The starting design is a 79-residue helical minibinder set against a HicB-like antitoxin domain-containing protein from Lactobacillales.

Starting design: MSEPQKVLVRKRKRKLDEPFEEVSKSDDPEKRREALEAAEAALAALDRLEAKLGISEREFVAELKDVWREFIRQLKELQ

Target: MNPITKIWRRKMKKRLVVYPAIFDDSENKKGVYSVEFPDVPDALTYGNSLAEALDRAPEALGLSLYELENLPDPSDINDIRKKNPQAIVNLVSVDLEKIRLTVKVPYVRKNTTLPADIAQQAEERNINFSETLLEGLKQKLKP

Predicted starting complex, target first:
Amino acid sequence: MNPITKIWRRKMKKRLVVYPAIFDDSENKKGVYSVEFPDVPDALTYGNSLAEALDRAPEALGLSLYELENLPDPSDINDIRKKNPQAIVNLVSVDLEKIRLTVKVPYVRKNTTLPADIAQQAEERNINFSETLLEGLKQKLKP
Amino acid sequence: MSEPQKVLVRKRKRKLDEPFEEVSKSDDPEKRREALEAAEAALAALDRLEAKLGISEREFVAELKDVWREFIRQLKELQ
Repeated sequence: MNPITKIWRRKMKKRLVVYPAIFDDSENKKGVYSVEFPDVPDALTYGNSLAEALDRAPEALGLSLYELENLPDPSDINDIRKKNPQAIVNLVSVDLEKIRLTVKVPYVRKNTTLPADIAQQAEERNINFSETLLEGLKQKLKP
Repeated sequence: MSEPQKVLVRKRKRKLDEPFEEVSKSDDPEKRREALEAAEAALAALDRLEAKLGISEREFVAELKDVWREFIRQLKELQ
């Protein structure tokens, strides 16, 4: 296999799956949607709007499935709609290979030094230094 | 935990009632084993997810894990 074909195949390598999801705001404030997958009980999320719920659903699905070798069979969406007549029931797709690649981020150790008074205050408040550093770096790395 | 996350925990807990009743009525060891395997798989998936989340999401996942642990406990007590 030549290098160009290998690169092309890697960019096109996908593991697309599709499952029905239930979007329901009846138990939240109007417009705040719970998202559940009948076939993937641990795949759960919500959105503060339908658009946000739709946007977050693929990642929730993918995080639950990407490590599985034997995927659950998807239910028939029409059967799900019959059981949930007051909810929005849509198909949700996700690329499990994309999820797998984004989750496999290696961690490295970085030593740092802080002013003693700031470090003491952070410890007294049980602030996680690594999580705080990561959040700060993510903010600065935004385009 | 946010209010929508509390709603999701309640909805999951409620949705386990029907599968439990089906297994309980059947008195079929195969159905109980299958339900246990599925519940253990869901719990294992939540364990993997918990390791990757921030503090507020970890509380939500922990509550979901407790729902599945209680379901497993109830299934094991069927005799």

Helix 1 lies across the target's strands, resting L8 on target S34, L44, T45 and Y46, while K11, R14 and K15 face an acidic patch of target D24, E27 and E36. Helix 2 reaches target D42, L63 and E67, and helix 3 meets target P41 and L44.

All structures here are predicted, and every binding outcome is computed from them rather than measured. Each variant is built on the baseline, the best design so far. Residues are the binder's unless marked as the target's.

Problem: R14 pairs with target E27, I55 has no stable contact, and L64 touches target L44. Is the variant with R14→F, I55→V and L64→F expected to bind less well than the baseline?

Solution: Yes, it is predicted to bind far less well, and no reliable pose emerges. Losing the salt bridge or crowding target L44 could be responsible.

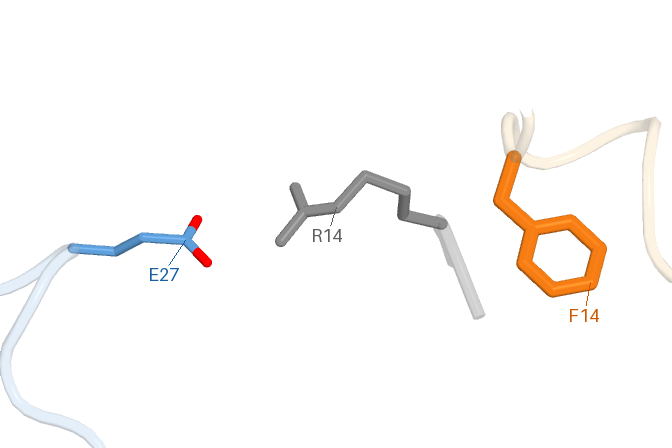
R14→F is overlaid on the baseline pose near target E27, with the old side chain gray, the new orange and target residues blue. Throughout, dashed lines are the polar contacts of just the one model drawn; some don't hold up in repeat predictions, and the text doesn't count them.

Problem: S2 grazes target Y46, and K11 forms salt bridges across the acidic patch. Judge S2→N with K11→H: does predicted binding drop?

Solution: Yes, it drops. N2 hydrogen-bonds to target Y46 and H11 to target E36, whose salt bridge passes from K15 to R12. Histidine, shorter and mostly neutral, probably cannot replace lysine's charge.

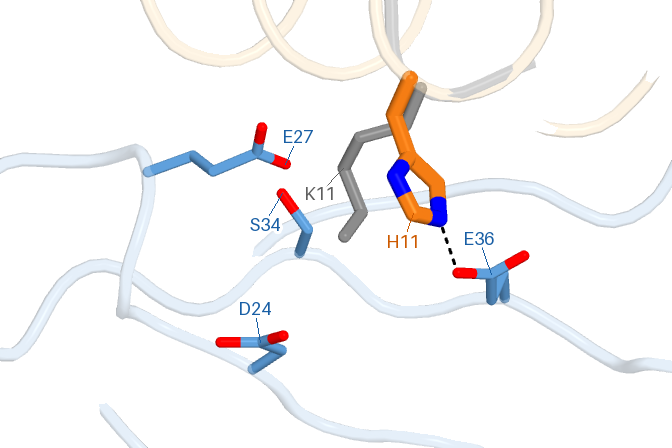
K11→H appears with target D24, E27, S34 and E36.

Problem: L8 sits on the strands and K11 on the acidic patch. How does L8→F with K11→N stack up against the baseline?

Solution: Far behind in predicted binding, with no dependable placement. The ring may be too bulky, and asparagine offers the acids no charge.

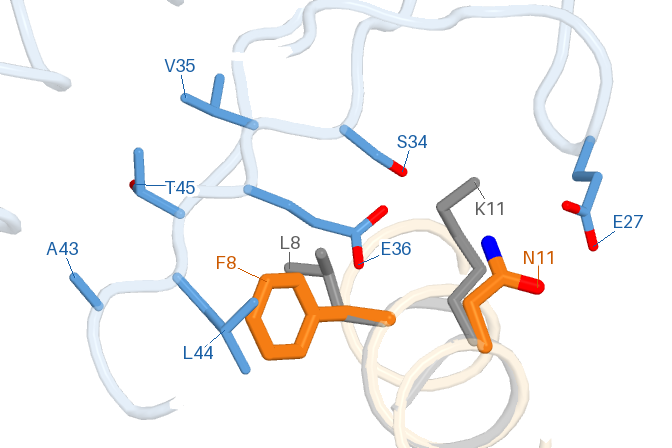
L8→F and K11→N are overlaid on the baseline pose near target E27, S34, E36 and L44.

Problem: L8 contacts the strands, R14 target E27, and L49 target L63. Do L8→D, R14→I and L49→I enhance predicted affinity?

Solution: No, predicted affinity is greatly diminished and the pose is uncertain. Burying aspartate near an acidic patch is probably costly, as may be losing R14's charge.

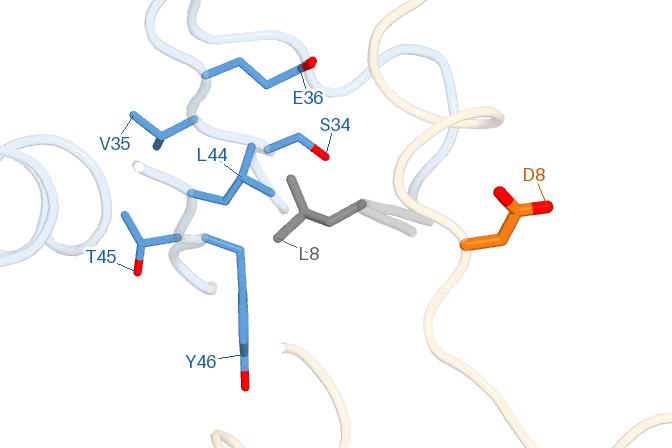
L8→D is overlaid on the baseline pose near target S34, E36, L44 and Y46.

Problem: S2 brushes target Y46, which L8 also contacts. Would one anticipate a fall in predicted binding with S2→F and L8→F?

Solution: Yes, predicted binding is much weaker, without a convincing pose. K11 is intact this time and position 2 is peripheral, so suspicion falls on the ring at position 8.

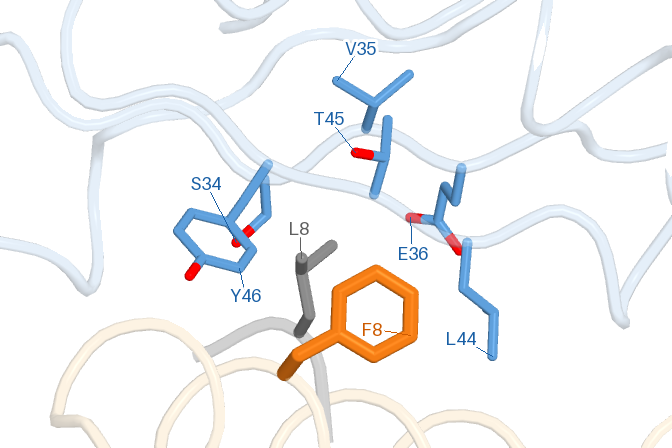
L8→F is shown with target S34, L44, T45 and Y46.

Problem: P4 touches target V32 and Y46, V7 meets target E27 and N28, and L8 lies on the strands. Judge P4→A, V7→I and L8→Y: does modelled binding drop?

Solution: Yes, steeply, and the binder finds no clear seat. This again suggests too little room for an aromatic at position 8, though the other edits may contribute.

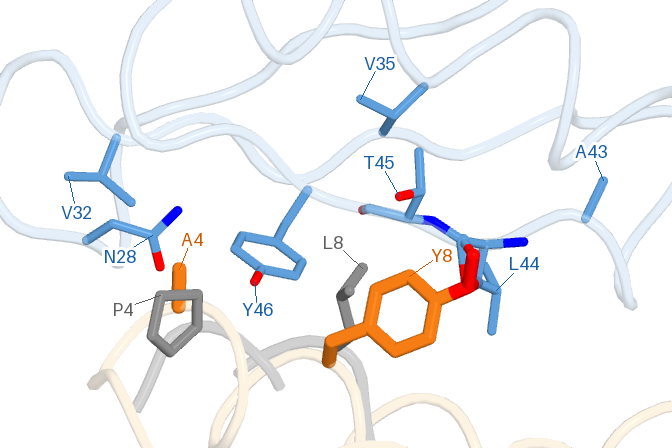
L8→Y and P4→A appear with target V32, L44, T45 and Y46.

Problem: Q5 leans on target Y46, while S24 and E63 make no lasting contact. How do Q5→Y, S24→K and E63→V stack up?

Solution: Far behind the baseline in predicted binding. Y5 still meets target Y46, but K11 loses its packing against target E27, and W68 leaves target P41. These small shifts do not readily explain so large a loss.

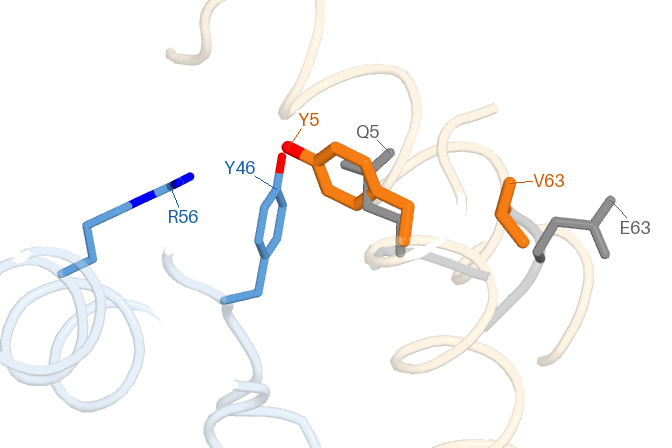
Q5→Y and E63→V are shown with target Y46 and R56.

Problem: L46, in helix 2, touches target D42, and S56 has no steady partner. Do L46→F and S56→D enhance modelled affinity?

Solution: Yes, predicted affinity is enhanced, and both edits enter the baseline. F46 spans target P41, D42 and L44. A42 gains target P41 as W68 loses it, and L49 reaches target D42. The broader ring plausibly covers this stretch better, although its effect is not isolated.

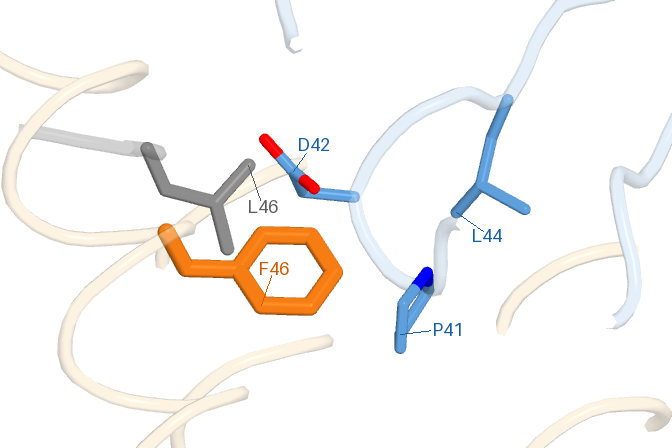
L46→F appears with target P41, D42 and L44.

Problem: V7 meets target E27 and N28, L8 the strands, and F60 target L44. Is the variant with V7→F, L8→F and F60→Y expected to bind less well than the baseline?

Solution: Yes, it is expected to bind far less well, with no trustworthy pose. Added bulk on helix 1 may keep it from lying against the strands.

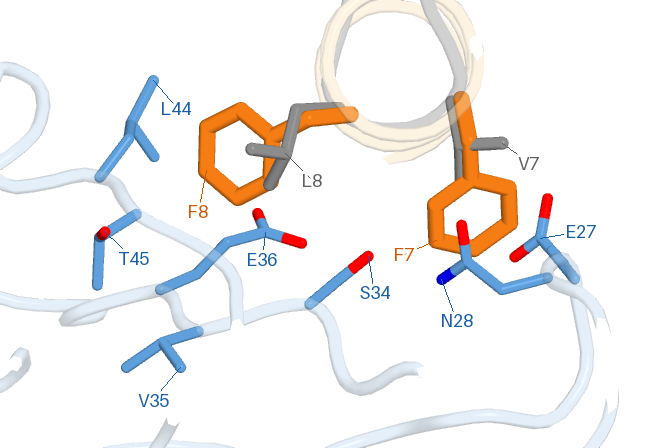
L8→F and V7→F are overlaid on the baseline pose near target E27, N28, S34 and L44.

Problem: K52 now lies against target L63 and Y66 and pairs with target E67. L53 grazes target L63, and L64 touches target L44. Judge K52→H, L53→W and L64→A: does predicted binding drop?

Solution: Yes, sharply. H52 hydrogen-bonds to target Y66, W53 only skims target L44, and A64 loses contact. K11's bridge to target E27 and F46's contact with target P41 also go. Lost packing and charge pairing likely outweigh the hydrogen bond.

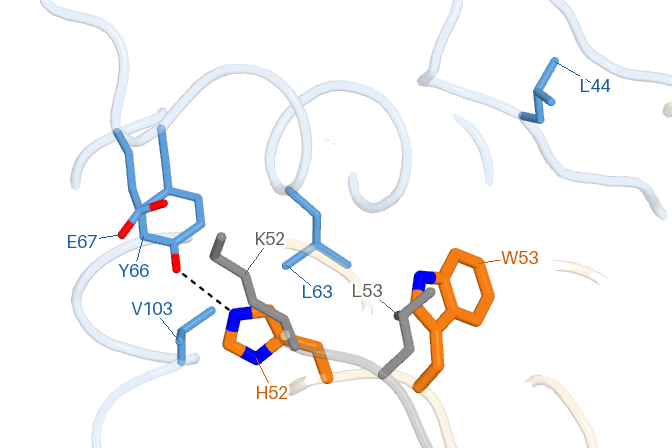
K52→H and L53→W appear with target L44, L63, Y66 and E67.

Problem: K11 currently bridges target D24 and E27, A45 touches target D42, and F60 touches target L44. How do K11→R, A45→G and F60→M stack up?

Solution: Ahead in predicted binding, so all three are carried forward. R11 bridges target D24, E27 and E36, and L8 regains target Y46. G45 only brushes target D42, while M60 and F46 lose target L44. Arginine's broad charged group probably spans the acids better, but the edits are not tested separately.

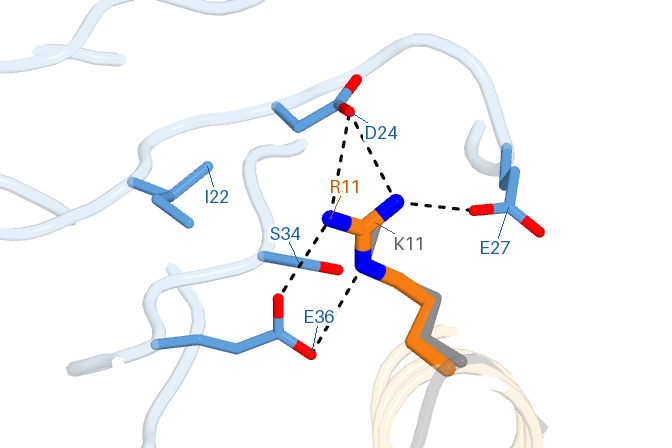
K11→R is shown with target D24, E27, S34 and E36.

Problem: E3 skims target N28, R11 engages the acidic patch, and L64 meets target L44. Do E3→W, R11→M and L64→F enhance predicted affinity?

Solution: No, computed affinity is much diminished, and no settled pose appears. Methionine is long but cannot form salt bridges, a likely part of the loss.

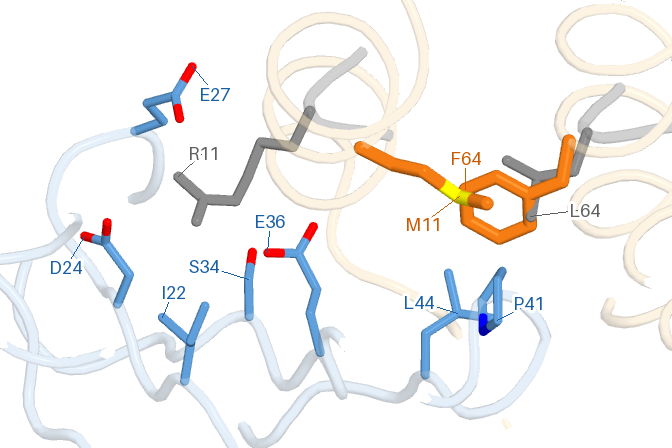
R11→M and L64→F are overlaid on the baseline pose near target D24, E27, E36 and L44.

Problem: L8 covers target S34, L44, T45 and Y46, and the binder's F46 covers target P41 and D42. Would one anticipate a fall in predicted binding with L8→I and F46→Y?

Solution: Yes, predicted binding is far weaker. I8 misses target S34. The binder's new Y46 hydrogen-bonds to the backbone of target P41, but neither it nor A42 packs there now. New polar contacts elsewhere do not compensate, suggesting that exact shape matters at one or both positions.

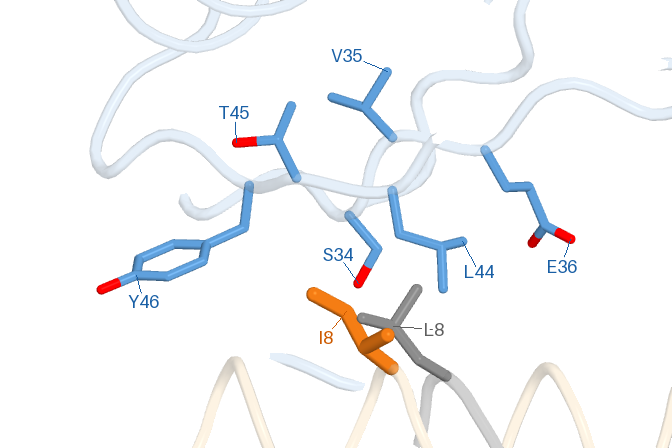
L8→I appears with target S34, L44, T45 and Y46.

Problem: G45 brushes target D42, F46 covers target P41 and D42, and K52 touches target Y66 and pairs with target E67. Judge G45→A, F46→L and K52→Q: does modelled binding drop?

Solution: Yes, heavily. A45 and L46 touch target D42, Q52 shifts to target V103, and positions 42 and 46 lose target P41. Thinner loop coverage may be the cause, perhaps alongside the lost salt bridge.

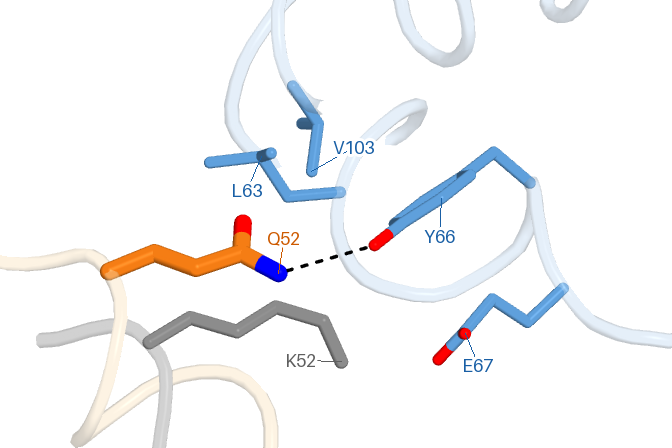
K52→Q is shown with target L63, Y66, E67 and V103.

Problem: E3 grazes target N28, V7 touches target E27 and N28, and R11 spans the acids. How do E3→D, V7→L and R11→L stack up?

Solution: Far behind in predicted binding, with the placement unresolved. Leucine at position 11 would leave the acids without their central partner.

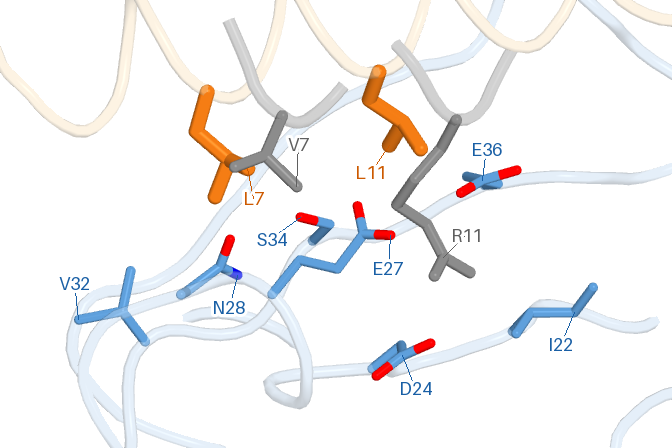
R11→L and V7→L appear with target D24, E27, N28 and E36.

Problem: E40 has no stable contact, while K52 meets target Y66 and E67. Do E40→R and K52→I enhance computed affinity?

Solution: No, predicted affinity is comparable, and the baseline stays. I52 rests on target L63, R40 finds no partner, and F46 trades target P41 for target L44. Hydrophobic contact may offset the lost salt bridge.

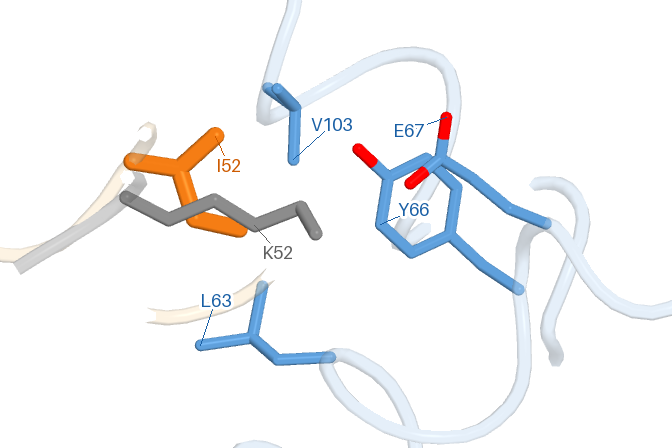
K52→I is shown with target L63, Y66, E67 and V103.

Problem: L8 lies on the strands and R14 pairs with target E27. Is the variant with L8→E and R14→S expected to bind less well than the baseline?

Solution: Yes, it is predicted to bind much less well, with no reliable pose. Both edits make helix 1 more negative opposite an acidic surface, and glutamate probably sacrifices leucine's packing.

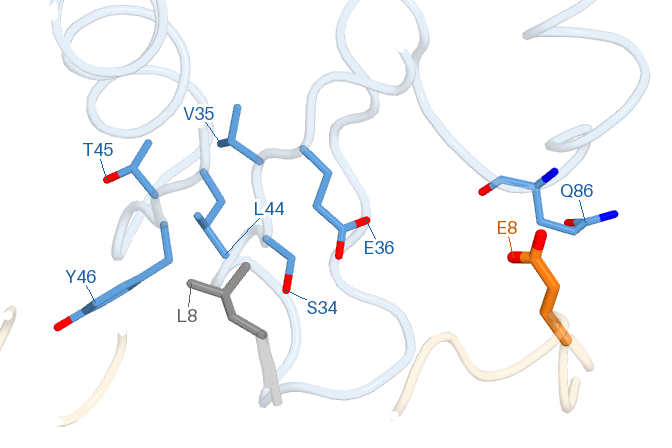
L8→E is overlaid on the baseline pose near target S34, E36, L44 and Y46.

Problem: P19 in helix 1 and A38 in helix 2 lack steady partners, while K52 touches target Y66 and pairs with target E67. Judge P19→A, A38→K and K52→I: does predicted binding drop?

Solution: No, it climbs, and all three edits are kept. K38 hydrogen-bonds to the backbone of target P38 and lies against target P41. I52 meets target L63, R12 bridges to target E36, and F46 shifts from target P41 to target L44. Since K52→I with E40→R is level, K38 is a plausible contributor, though A19 may also steady helix 1.

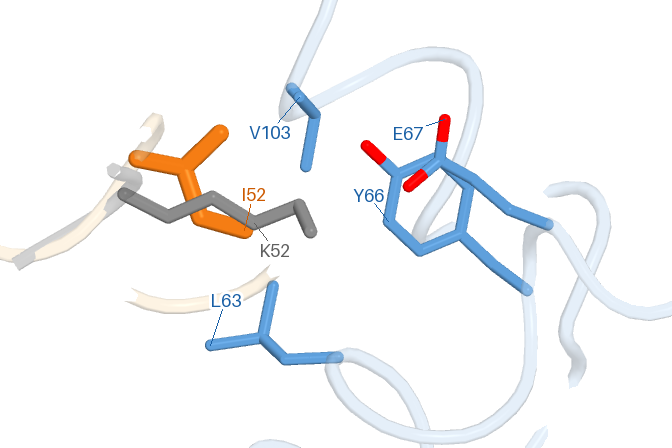
K52→I appears with target L63, Y66, E67 and V103.

This last variant is the best overall and is predicted to bind far better than the start. It carries K11→R, P19→A, A38→K, A45→G, L46→F, K52→I, S56→D and F60→M.

Final design: MSEPQKVLVRRRKRKLDEAFEEVSKSDDPEKRREALEKAEAALAGFDRLEAILGIDEREMVAELKDVWREFIRQLKELQ

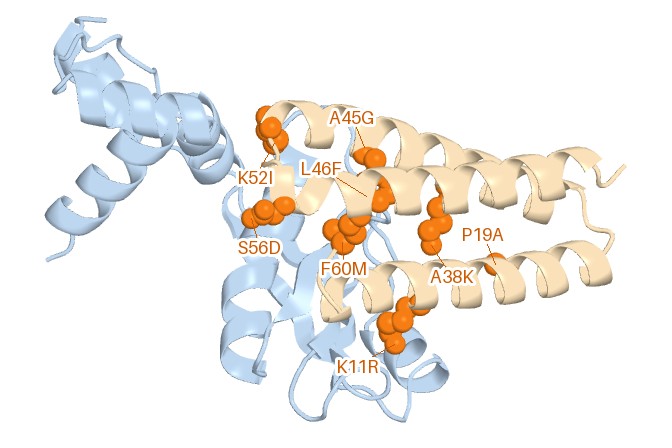
The final complex shows the target in pale blue and the binder in pale orange, with side chains that differ from the start as orange spheres.

Against this target, the predictions favor leucine at position 8 on the strands and a long positive side chain at 11, with arginine in the best design. R12, R14 and K15 supply further charge against target E27 and E36. On helix 2, the predictions favor lysine at 38 and phenylalanine at 46 along the target surface from P38 to L44, while position 52 accommodates either lysine toward target E67 or isoleucine toward target L63. Because the edits come in groups, these preferences are inferences. The predictions argue against aromatic, acidic or beta-branched residues at 8, uncharged residues at 11, and combinations that replace R14, F46 or L64.